Nanobody substitutions against myotubularin-related protein 9

The target was a domain-sized segment of myotubularin-related protein 9, a catalytically inactive member of the myotubularin phosphatase family. The site covered several beta strands, their adjoining loops and both ends of the segment.

Target sequence: MEFAELIKTPRVDGVVLHRPFLPTVEGTLCLTGHHLILSSRQDNTEELWLLHSNIDSIEKRFVGSLGSIIVKCKDLRVIQLDIPGMDECLNIASSIEVKASAPDLHHDP

Starting nanobody: QVQLQESGGGLVQAGGSLRLSCAASGSTIEGNVITWYRQAPGKQREWVATMSLSGRTAYASSVEGRFTLSRDNAKNTVYLQMNSLKPEDTAVYYCNLWVDRYEYWGQGTQVTVSS

Predicted complex (target, then binder):
Amino acid sequence: MEFAELIKTPRVDGVVLHRPFLPTVEGTLCLTGHHLILSSRQDNTEELWLLHSNIDSIEKRFVGSLGSIIVKCKDLRVIQLDIPGMDECLNIASSIEVKASAPDLHHDP
Amino acid sequence: QVQLQESGGGLVQAGGSLRLSCAASGSTIEGNVITWYRQAPGKQREWVATMSLSGRTAYASSVEGRFTLSRDNAKNTVYLQMNSLKPEDTAVYYCNLWVDRYEYWGQGTQVTVSS
Repeated sequence: MEFAELIKTPRVDGVVLHRPFLPTVEGTLCLTGHHLILSSRQDNTEELWLLHSNIDSIEKRFVGSLGSIIVKCKDLRVIQLDIPGMDECLNIASSIEVKASAPDLHHDP
Repeated sequence: QVQLQESGGGLVQAGGSLRLSCAASGSTIEGNVITWYRQAPGKQREWVATMSLSGRTAYASSVEGRFTLSRDNAKNTVYLQMNSLKPEDTAVYYCNLWVDRYEYWGQGTQVTVSS
């Protein structure tokens, strides 16, 4: 099973992660077939590792060319990703929406 | 031109250990997200372990504490050390790498764990 056509933008630098009650983290956002991962260049005391299957829904917000994705997780976590670049934000949002809505269509034996 | 080659699989008794290797050519392992998946006959391919850009790792609950990812950037190779192997670990193991906008897979290496 290949995931390449579902992830048009697998890597974006300069993404800012917001989490409730925690400092922001700036890093590189990577998407794989299984995870959304934000890796920081600093000491990496906290990386985001988010299963596609744990995402319940997303909401997109735009201010100028800055795009933000609000991610609501099935385990009730809510995070925000500020993504530089409108096209990158839209591509990432689209990939998340596809993975969340049809995770298992070719599962049946 | 990116190619991945898995090796190190084989037949081992339960409780034993194996180290799988994933050697890359055409691109570097450093700075790329590396993932191992496995697929047993008649089952879906399942996620095993991932190494982030920073070198941090995460593991499926079924293997956590028993499997360890590492990399050797000079050899452009990622290793999956598999300890305390169980018959349930029997599968073809695949490494996976994203470079730029493209996903790459190796051909797989068979791991068979006998009781």

Numbering runs sequentially along each chain, without an antibody scheme, and residues are the nanobody's unless assigned to the target. All structures and binding effects here were computed, and only experiments could confirm them. Each mutant was compared with the parent sequence, meaning the best design up to that point.

1. S54R, in CDR2, was predicted to destabilize the complex. Serine had hydrogen-bonded to target E47. Arginine instead lay against target S39 and bonded to the backbone of target S40 and Q42, which apparently did not make up for the lost bond.

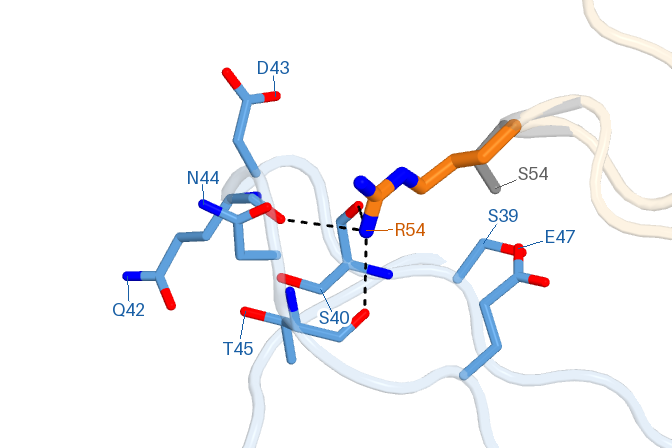
S54R near target S39, S40, Q42 and E47, with the old side chain gray, the new one orange and target residues blue. Each close-up shows one of several predicted models, with close polar atoms joined by dashes; the description keeps to bonds found in a majority of the models.

2. With S54K, computed binding went down. Lysine reached the same backbone groups and touched target S39, S40 and E47, but it too gave up the hydrogen bond to E47. In this parent sequence, a short hydroxyl seemed to serve better than a long, flexible cation.

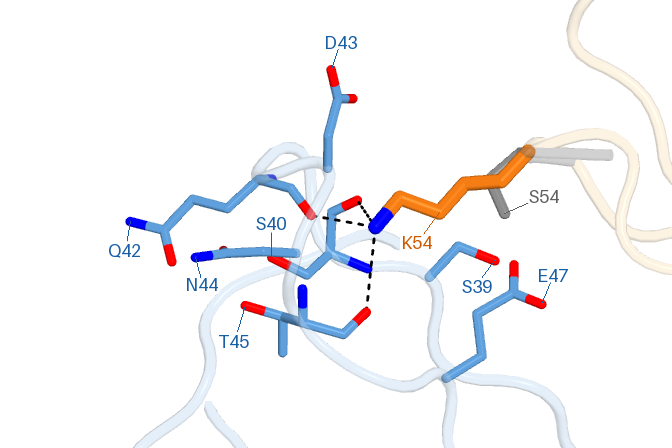
S54K with target S39, S40, Q42 and E47.

3. The T50I/S52D/D100Y mutant was expected to be a much weaker binder, and it could not be placed reliably on the target. In CDR2, T50 and S52 had rested against target W49, with S52 also bonding to target E47, while D100 in CDR3 only grazed target P10. Aspartate beside a glutamate could be repulsive, but that substitution was not tested alone.

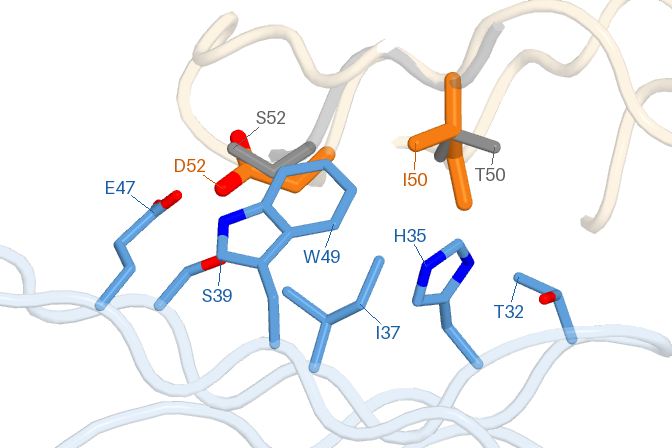
T50I and S52D laid onto the parent's pose, near target I37, E47 and W49.

4. T50P/S52Y/W98T was predicted to destabilize the complex severely, again leaving no dependable binding geometry. It altered both small CDR2 residues beside target W49 and removed the CDR3 tryptophan that had covered target A4, I7 and P10. Any of these changes could have been responsible.

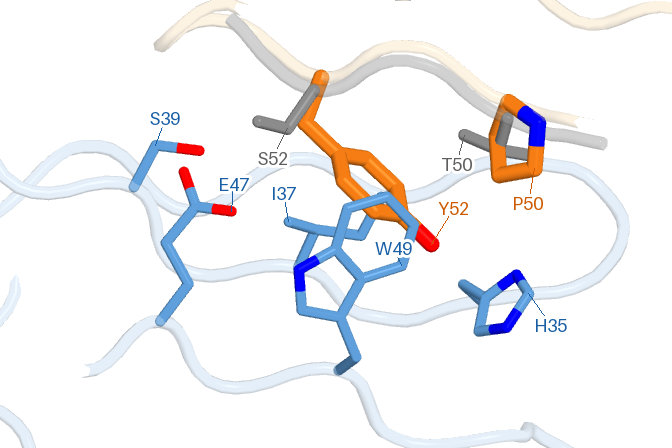
T50P and S52Y overlaid on the parent's pose, with target I37, E47 and W49.

5. Computed binding fell sharply with S52R alone, and the model found no convincing arrangement of the pair. Arginine might seem a natural partner for target E47, but serine had bonded to that residue while tucked against target W49. There was probably too little room for a long side chain.

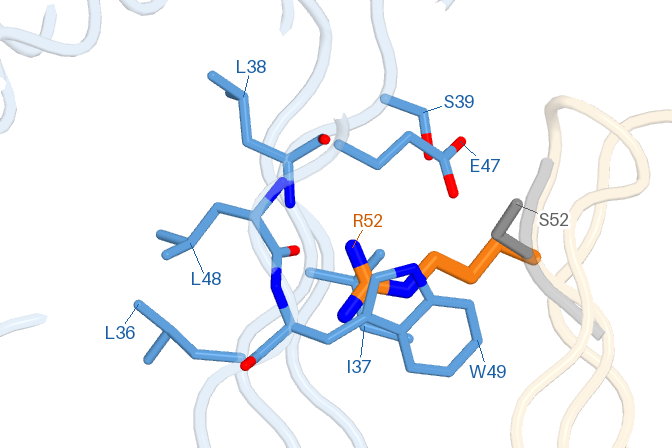
S52R superimposed on the parent's pose, among target I37, S39, E47 and W49.

6. W98R was expected to make a far weaker binder. Arginine kept contact with target I7, reached target L31 and T32, and bonded to the L31 backbone. The nanobody shifted, gaining CDR3 contacts along target E5 to I7 while V33 left target T32. Placing a charge on a largely nonpolar patch, close to the positive target K99, plausibly outweighed those gains.

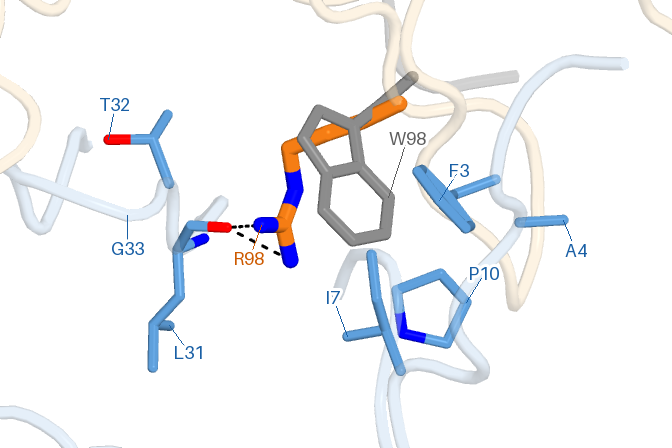
W98R with target A4, I7, P10, L31 and T32.

7. G31R, in CDR1, left computed binding about the same. The hydrogen bond to target R11 came from the nanobody's backbone, so it survived the substitution. The new positive charge near R11 carried no evident net cost.

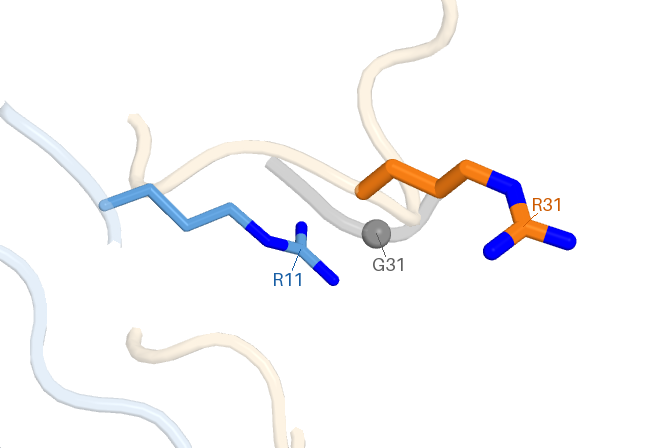
G31R beside target R11.

8. W98I was predicted to stabilize the complex, and this mutant became the parent sequence. Isoleucine sat against target P10 and T32, giving up target A4 and I7, and the nanobody shifted. N32 took over from G31 in bonding to target R11, framework Y37 bonded to the backbone of target G33, and framework W47 reached target D108, although V33 lost target T32. The smaller hydrophobic side chain may have let the whole face seat better.

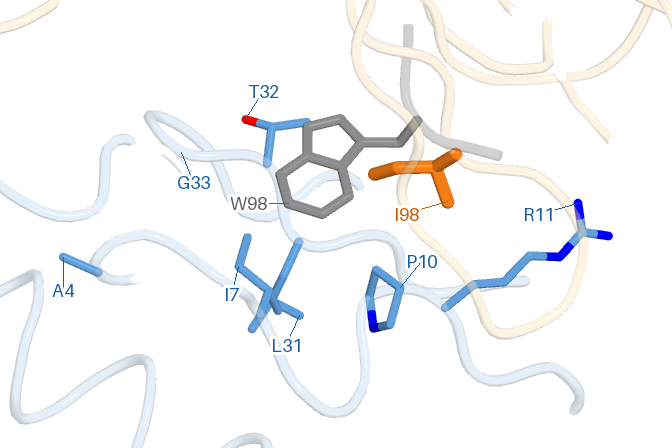
W98I among target A4, I7, P10, R11 and T32.

9. The CDR3 mutant R101S was expected to be a weaker binder. Arginine had formed a salt bridge with target E88, whereas serine only brushed target I7 and P10. Losing the charge pair was the likely cost.

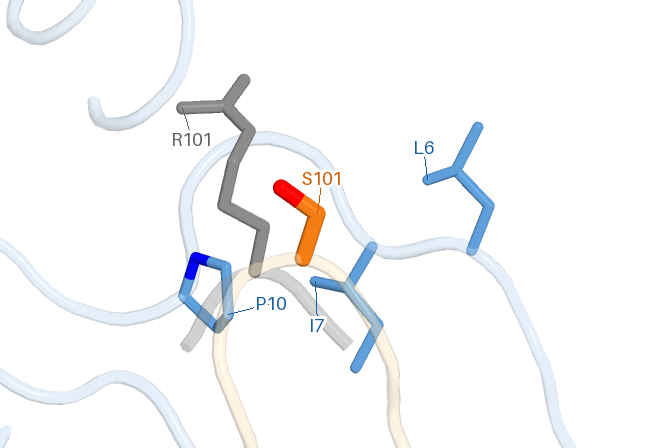
R101S near target L6, I7 and P10, with the old nanobody laid onto the new pose.

10. For G31A/R56L/E103D, computed binding dropped steeply. A31 made a backbone hydrogen bond to target R11, and L56 leaned on target E47, where arginine had been only loosely associated. D103, like the glutamate before it, skimmed the target's N-terminal loop. These contacts did not explain so large a loss.

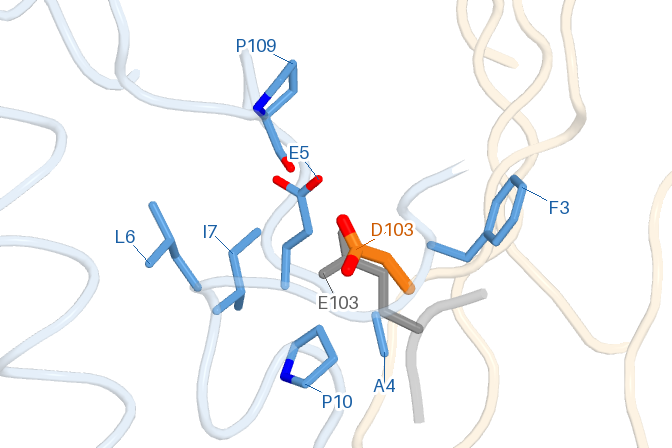
E103D with target F3, L6, I7 and P10.

11. Y102M was predicted to destabilize the complex. Both side chains made only glancing contact with target P10, and neighboring E103 actually gained contact with target I7. The interface offered no clear reason for the decline.

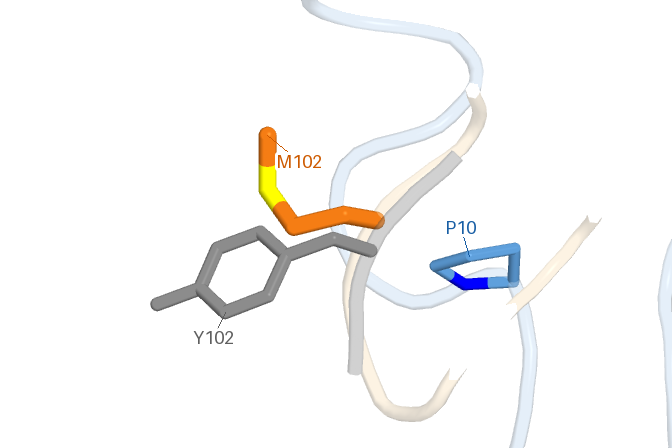
Y102M next to target P10.

12. A much weaker binder was expected from T50W, which yielded no trustworthy model of the complex. Threonine had fitted against target W49, and a second bulky indole probably could not be accommodated there.

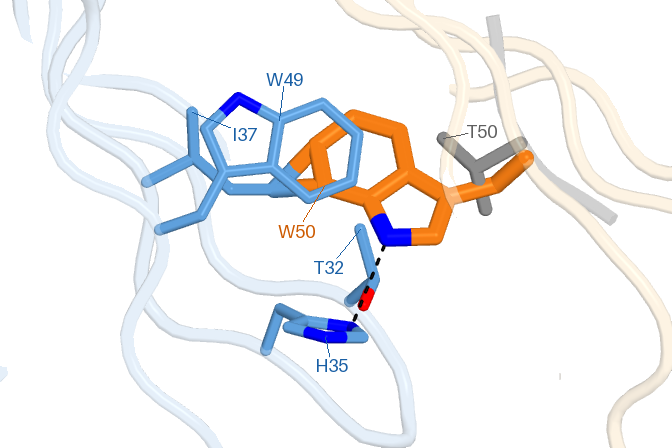
T50W with target H35, I37 and W49.

13. Computed binding went down with L53V/S54T/Y102Q. Leucine had spanned target T28, C30 and S39, a strand surface that the shorter valine hardly reached. T54 preserved the bond to target E47, and Q102 stayed peripheral. Poorer packing at position 53 was a reasonable suspect, though it was not isolated.

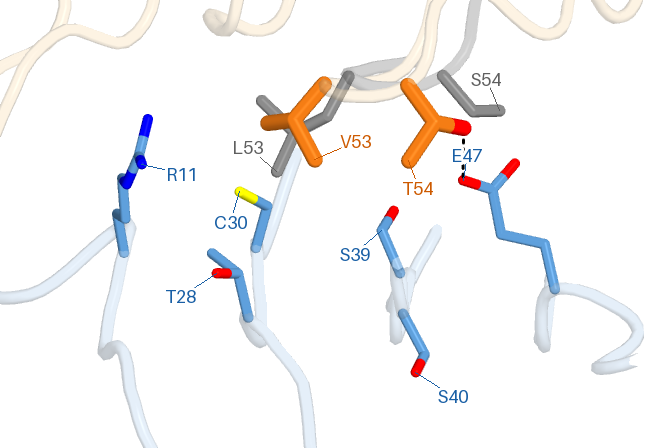
L53V and S54T near target T28, C30, S39 and E47.

14. S54R, now in the parent sequence carrying I98, was predicted to stabilize the complex and was carried forward. Arginine traded the serine's hydrogen bond to target E47 for one to the target S40 backbone, while lying against E47. That side-chain contact had been absent in the first mutant, so the shift caused by W98I may have given arginine a better approach.

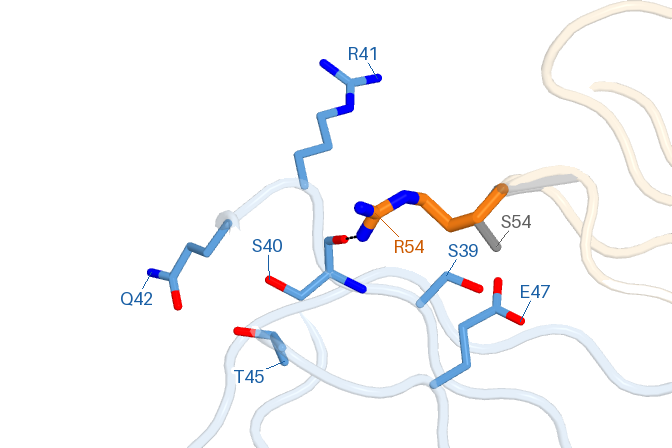
S54R with target S39, S40, Q42, T45 and E47.

15. A58F, in CDR2, was predicted to destabilize the complex substantially. Phenylalanine touched target W49 as alanine had, but distant E103 lost its hydrogen bond to the target I7 backbone. The rigid ring may have nudged the nanobody enough to loosen the other side of the interface.

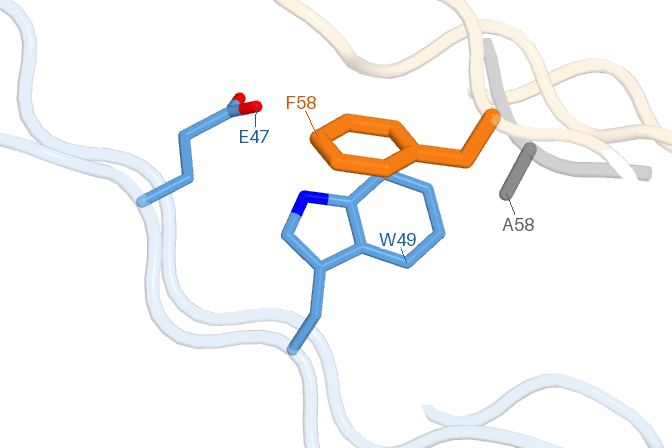
A58F beside target E47 and W49.

16. The V33T/A58K/Y102R mutant was expected to be a stronger binder and became the parent sequence. In CDR1, T33 made lighter contact with target C30 than valine had. K58 lay against target W49, where lysine's flexible chain and charge could suit the aromatic ring, and R102 remained marginal. R54 gained packing with target S40, while Y37 and R56 lost packing with target G33 and E47, respectively. No single substitution could be credited.

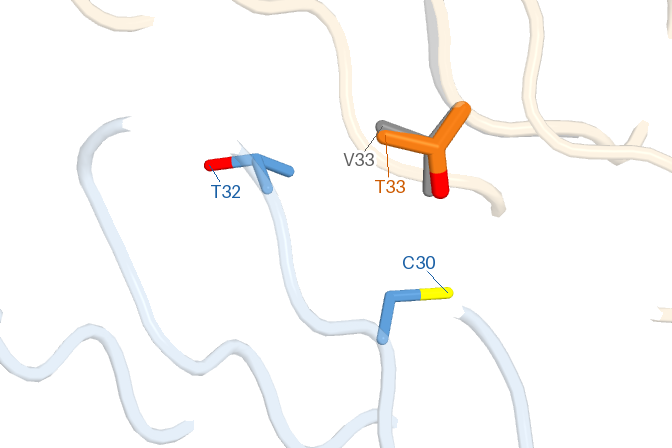
V33T near target C30 and T32.

17. R102A made essentially no difference to computed binding, so R102 stayed. Neither residue did more than graze target P10, and E103 picked up contact with that proline. The arginine therefore seemed dispensable in this background.

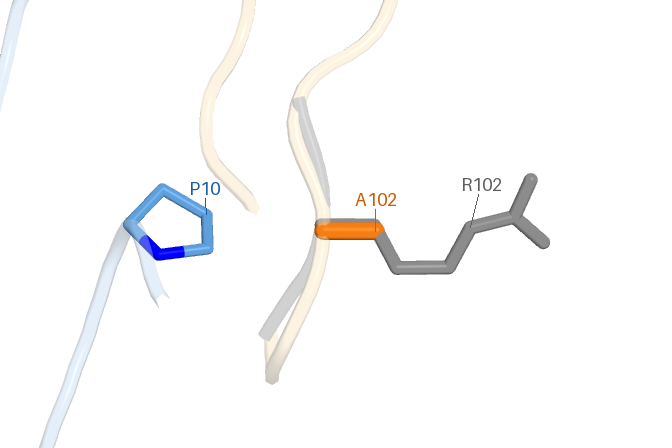
R102A beside target P10.

18. With R54S/K58V/R102Y, computed binding went down a long way. Serine recovered its bond to target E47 but gave up arginine's contact with target S39 and bonds to the backbone of target S40 and T45. V58 still touched target W49, and Y102 stayed at the edge. Farther away, framework Y94 lost target M1, and E103 lost target L6 and its bond to target I7. Reverting position 54 probably contributed, although the other substitutions could have too.

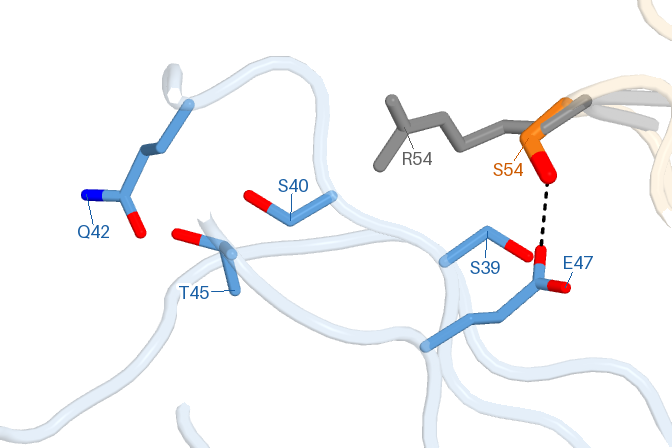
R54S with target S39, S40, T45 and E47.

19. T35P, at the end of CDR1, was predicted to destabilize the complex. Proline made closer contact with target T32 than threonine had. However, it lacks a backbone NH and often disrupts beta strands, so the cost may have arisen within the nanobody.

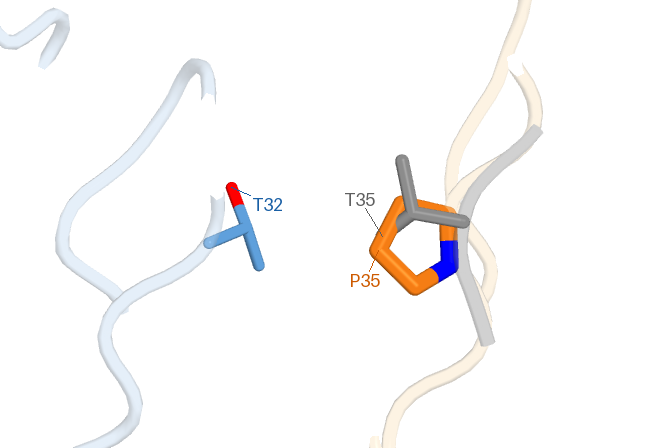
T35P next to target T32.

The best design was the sixteenth mutant, carrying V33T/S54R/A58K/W98I/Y102R relative to the start. It was expected to be a much stronger binder than the starting nanobody, and its interface was modelled with confidence.

Final nanobody: QVQLQESGGGLVQAGGSLRLSCAASGSTIEGNTITWYRQAPGKQREWVATMSLRGRTKYASSVEGRFTLSRDNAKNTVYLQMNSLKPEDTAVYYCNLIVDRREYWGQGTQVTVSS

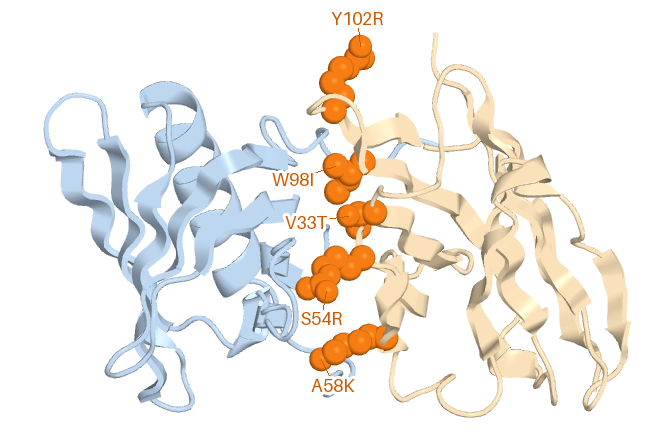
The whole final complex, with the target pale blue, the nanobody pale orange and side chains that differ from the start as orange spheres.

Overall, the predictions favored a close CDR2 fit around target E47 and W49, with small hydroxyl residues at positions 50 and 52. Leucine at 53 covered the neighboring strands, and lysine at 58 was compatible with target W49. At position 98 they favored a compact hydrophobic residue against target P10 and T32. Only with that isoleucine in place was arginine preferred at 54, where it reached the backbone of target S40 and T45.

The predictions also supported keeping R101, which had paired with target E88. N32, Y37 and E103 supplied hydrogen bonds, while framework W47, Y94 and W105 extended the packing, although of these only E103 was varied, and never alone. The changes to avoid were bulky residues at 50 or 52, phenylalanine at 58, arginine at 98 and proline at 35.